Mutating a nanobody against human SPTBN5

The target is human spectrin beta chain, non-erythrocytic 5 (SPTBN5), represented by this sequence: TPTMEGSLEFKQHLLPGGRQPSSSSWDSCRGNLQGSSLSLFLDERMAAEKVASIALLDLTGARCERLRGRHGRKHTFSLRLTSGAEILFAAPSEEQAESWWRALGSTAA

The starting nanobody, numbered sequentially rather than by an antibody scheme, is: DVQLVESGGGLVQPGGSLRLSCAASGRTFSSYAMGWFRQAPGKEREFIGAISWRGGSTYYAVSEKGRFTISRDNSKNTLYLQMNSLRPEDTAVYYCAAKSGFVWELPTEYDYWGQGTLVTVSS

All structures here are predicted, and every binding outcome is computed from their interfaces rather than measured.

The first variant, G55S+V103T, ranks worse than the starting design. In CDR2, G55 has no stable target contact, and serine only grazes target S25. In CDR3, threonine brushes target Q12 and L15 just as valine does. The binder gains packing from R54 and S57, but G56 loses its hydrogen bonds to target S25. Glycine at 55 may allow the turn that positions G56, though the paired mutations leave that unproven.

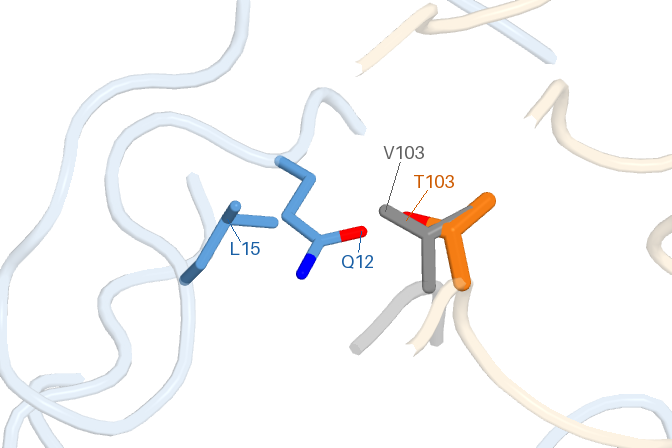
V103T beside target Q12 and L15, with the old side chain in gray, the new one in orange and target residues in blue. These views use one predicted model apiece and draw its polar contacts as dashes; some don't hold up in repeat predictions, and the text doesn't count them.

With A33G, predicted binding is weaker than for the starting design. This CDR1 position makes no lasting target contact as either residue, so the effect is probably indirect, perhaps through looser support for the loops. Binder Y59 loses its hydrogen bond to target R19, while binder R54 shifts its packing from target D27 to L42.

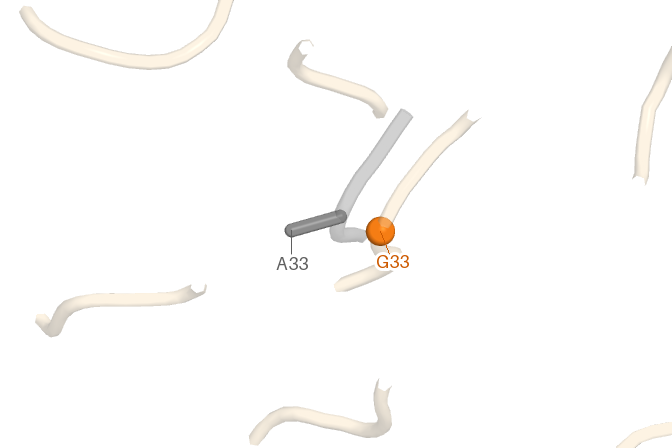
A33G, with no target residue close enough to be drawn.

A33G+V103T ranks far worse, so the starting sequence remains the working design. Threonine now rests against target P16, and binder R27 and S57 gain contacts. However, the binder loses the G56 backbone pairing with target S25, the Y59 hydrogen bond to target R19 and the Y60 packing against target S22. Since A33G alone costs less, V103T appears to add to the damage in this background.

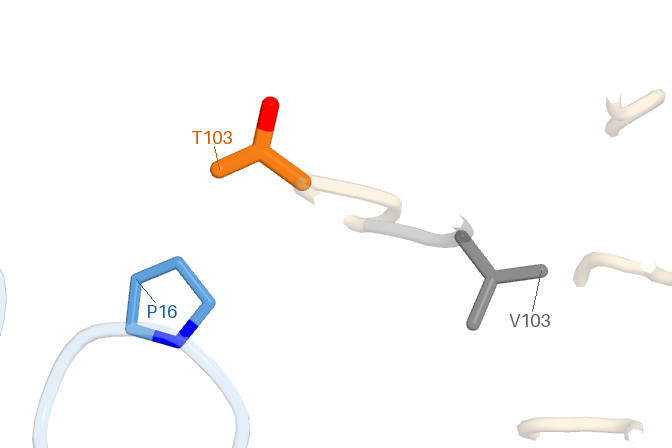
V103T near target P16, with the old binder laid onto the new pose.

S30R+S57T+S100T is predicted to be advantageous and becomes the working design. In CDR1, the longer R30 lies against target L42, which serine hardly reaches, although it brings a positive charge near target R45. In CDR2, T57 keeps the hydrogen bond to target S24 and adds packing with Q12 and P21, as suits a residue with serine's hydroxyl plus a methyl group. CDR3 position 100 only skims target I54 either way. The added packing plausibly explains the gain, but no single mutation can take the credit.

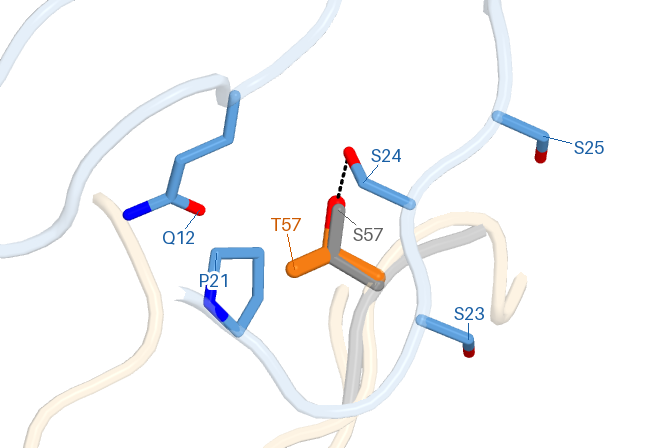
S57T among target Q12, P21, S23, S24 and S25.

The modelled interaction gets far weaker with T57F+F102Q+V103F. The complex has no reliable predicted arrangement, so only the old contacts can be interpreted. Binder F102 in CDR3 normally sits among target F10, Q12, A55, L57 and I87, a mostly hydrophobic patch that polar glutamine should suit poorly. Phenylalanine at binder position 57 removes the hydroxyl that bonds to target S24, and either new ring could crowd the interface.

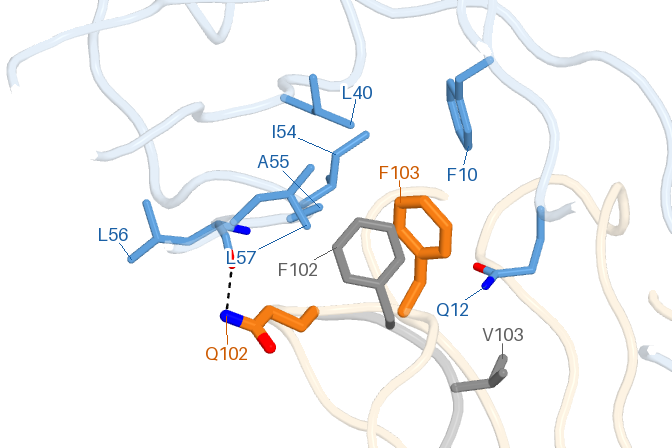
F102Q+V103F with target F10, Q12, L40, I54, A55, L56 and L57, the old binder laid onto the new pose.

R27F+A50G+V103T ranks slightly better and is carried forward. Neither position 27 in CDR1 nor position 50 in CDR2 holds a steady target contact before or after. T103 trades valine's faint contacts for packing against target P16, while binder W104 loses its packing with target L15 and P16. Binder T100 settles against target I54, and binder F102 gains target L40 and a backbone hydrogen bond to Q12. V103T also appears in two variants that rank worse, so its value probably depends on the surrounding sequence.

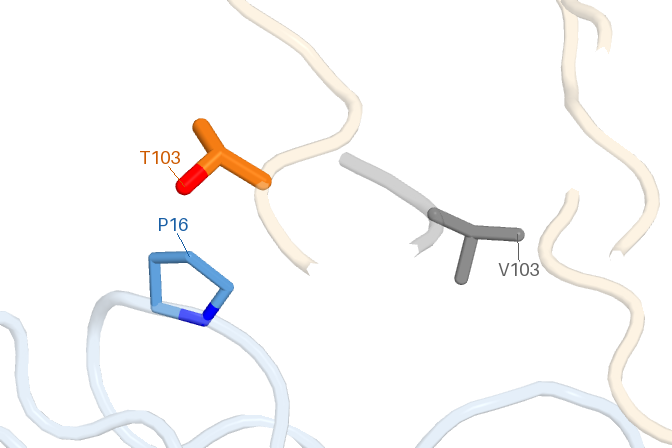
V103T and target P16, with the old binder superimposed on the new pose.

For T28R+R30S+T103V, predicted binding is far weaker. In CDR1, R28 reaches target M46 instead of A52. Serine at 30 gives up arginine's packing with target L42 and the salt bridge it makes to target D43 in the working design, and binder S31 loses its hold on target A52. V103 withdraws from target P16. Loosening CDR1 and CDR3 together is a reasonable explanation, though the three effects cannot be separated.

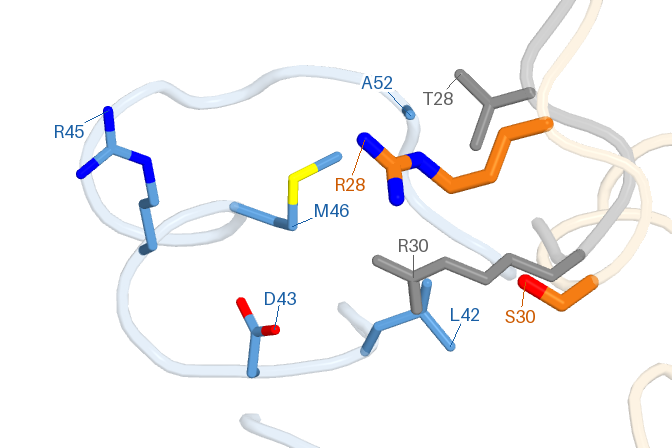
T28R+R30S near target L42, D43, R45, M46 and A52.

R30Y is predicted to be tolerated, ranking about level with the working design, which keeps arginine. Tyrosine lies against target L42 and M46, losing the salt bridge to D43 but also the like-charge encounter with R45. Binder W53 and R54 pick up packing with target L42 too. This suggests that reaching the hydrophobic surface matters more at position 30 than carrying a charge.

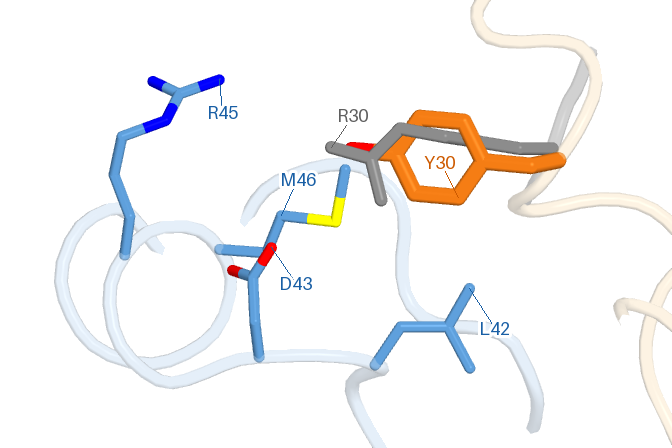
R30Y beside target L42, D43, R45 and M46.

The modelled interaction gets stronger with W53H, which joins the working design. At this CDR2 position, histidine retains tryptophan's contacts with target F10 and I54 and adds D27. A smaller, more polar ring may fit well where a hydrophobic surface meets an acidic residue. Elsewhere in the binder, S31 gains packing with target L42 and W104 regains target L15, while R54 loses a hydrogen bond to the target L42 backbone.

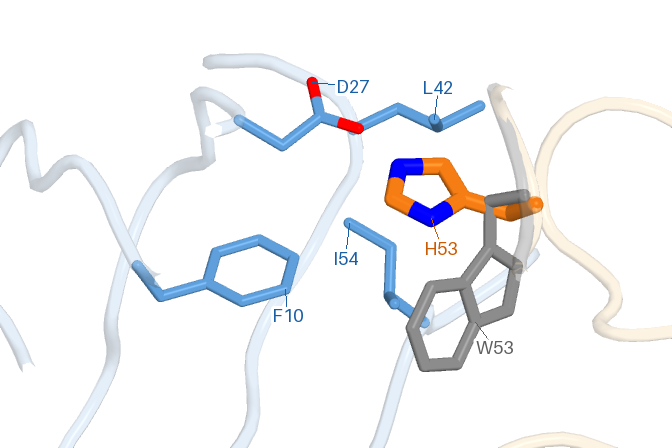
W53H among target F10, D27, L42 and I54.

R54L is predicted to be damaging and is dropped. Leucine in this CDR2 position still touches target D27, but it cannot reproduce arginine's salt bridge to that residue or its hydrogen bond to the target S28 backbone. Replacing those polar contacts with hydrocarbon beside a carboxylate is a likely cost. Binder Y59 also loses its hydrogen bond to target R19, and binder S31 leaves target L42.

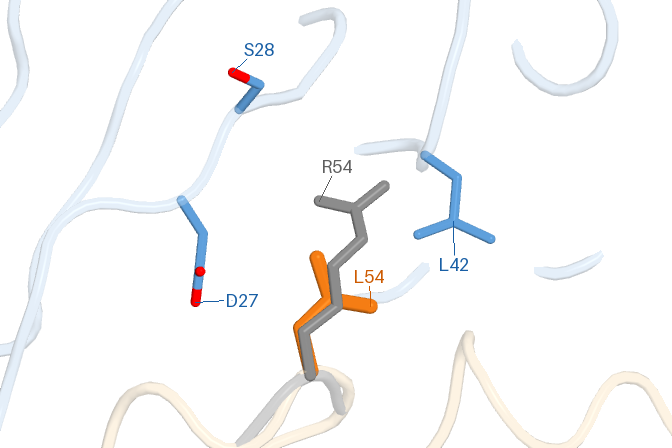
R54L next to target D27, S28 and L42.

H53W+E109D leaves predicted binding about the same, and the working design stands. Tryptophan keeps target F10 and I54 but loses D27, and the packing that binder S31 and W104 gain with histidine disappears. CDR3 position 109 has no consistent target contact as either acid. The contacts do not explain why undoing a favorable mutation costs so little here.

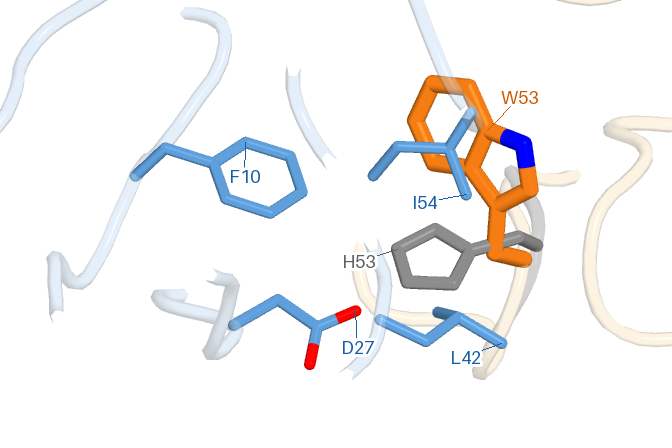
H53W with target F10, D27, L42 and I54.

H53W+T103S+T108S ranks about the same as the working design and is not adopted. W53 again lacks the contact with target D27. S103, without threonine's methyl group, only brushes target P16, and CDR3 position 108 makes no steady target contact either way. Close packing against target P16 therefore seems dispensable in this combination.

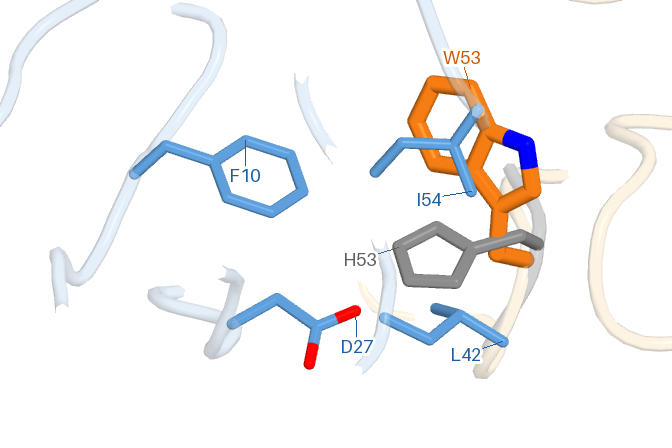
H53W in this variant, surrounded by target F10, D27, L42 and I54.

T28I+H53W+T103N is predicted to be tolerated, with no clear gain to carry forward. I28 contacts target M46 in place of A52, W53 retains target F10 and I54, and N103 meets target P16 as threonine does. Position 103 seems to accept several small polar residues. With tryptophan back at 53 in three neutral variants, either the accompanying mutations compensate or histidine's advantage is less firm than its single mutation suggests.

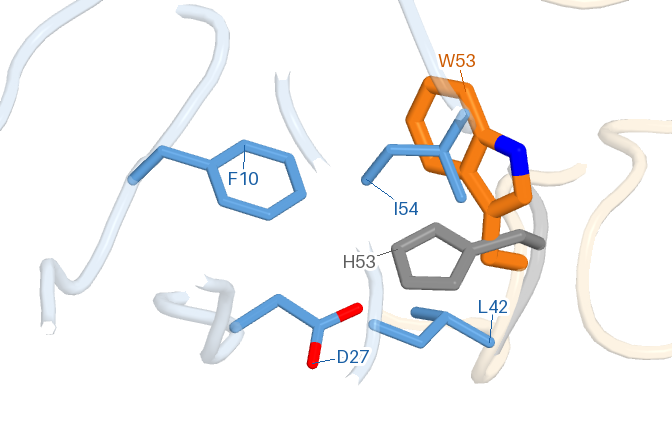
H53W shown against target F10, D27, L42 and I54.

With T28I alone, the modelled interaction is essentially unchanged, so threonine stays. Isoleucine, which is also beta-branched, sits against target A52 in the same way. Binder R54 loses its packing and salt bridge with target D27 without an evident penalty, which cautions against blaming the R54L result on that salt bridge alone.

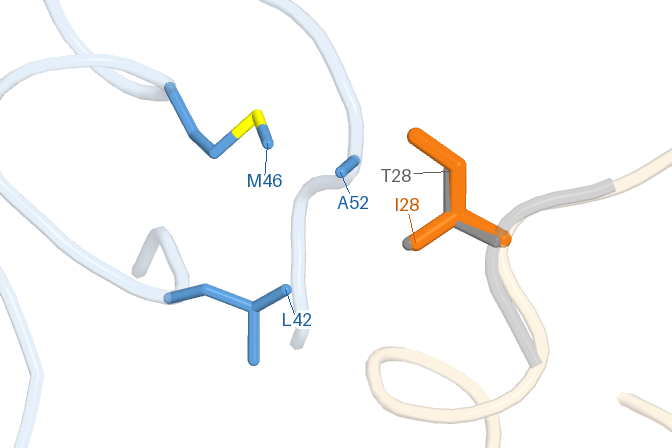
T28I near target L42, M46 and A52.

The best design overall carries R27F+S30R+A50G+W53H+S57T+S100T+V103T, ranks far better than the start and has a confidently predicted interface. Its sequence is: DVQLVESGGGLVQPGGSLRLSCAASGFTFRSYAMGWFRQAPGKEREFIGGISHRGGTTYYAVSEKGRFTISRDNSKNTLYLQMNSLRPEDTAVYYCAAKTGFTWELPTEYDYWGQGTLVTVSS

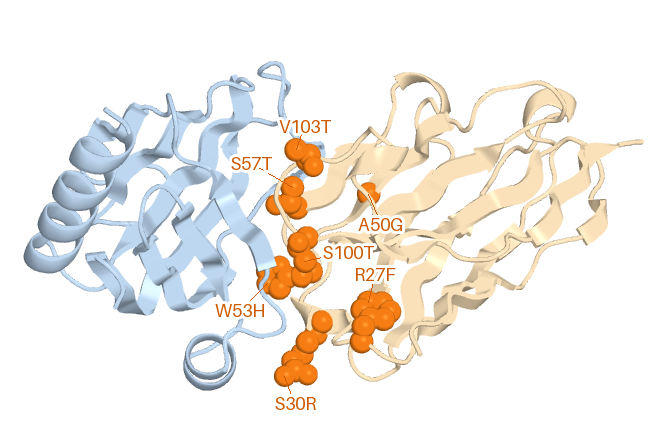
The whole final complex, with the target in pale blue, the binder in pale orange and side chains that differ from the start as orange spheres.

The predictions favor a binder that keeps its backbone hydrogen bonds to target S22, S23 and S25, made through binder G56, T58 and Y60. Within that stretch, threonine at 57 offers both a hydroxyl for target S24 and compact packing. In CDR3, the favored arrangement has G101 pairing with the target I54 backbone and aromatic F102 filling the patch around target F10, L40, A55, L57 and I87. Binder Y59 and W104 cover target L15, while binder Y59 and acidic E105 engage target R19.

Around that core, the models favor a long or aromatic side chain at binder position 30 to reach target L42, a ring at 53 with a tentative preference for histidine, and arginine over leucine at 54. Position 28 accepts threonine or isoleucine, and small polar residues suit 103 in the improved background. The mutations to avoid on predicted grounds are A33G and R54L, with caution also warranted for G55S, T28R, a return to serine at 30, a polar residue at 102 and bulky rings at 57 or 103, each seen only in combinations that rank worse.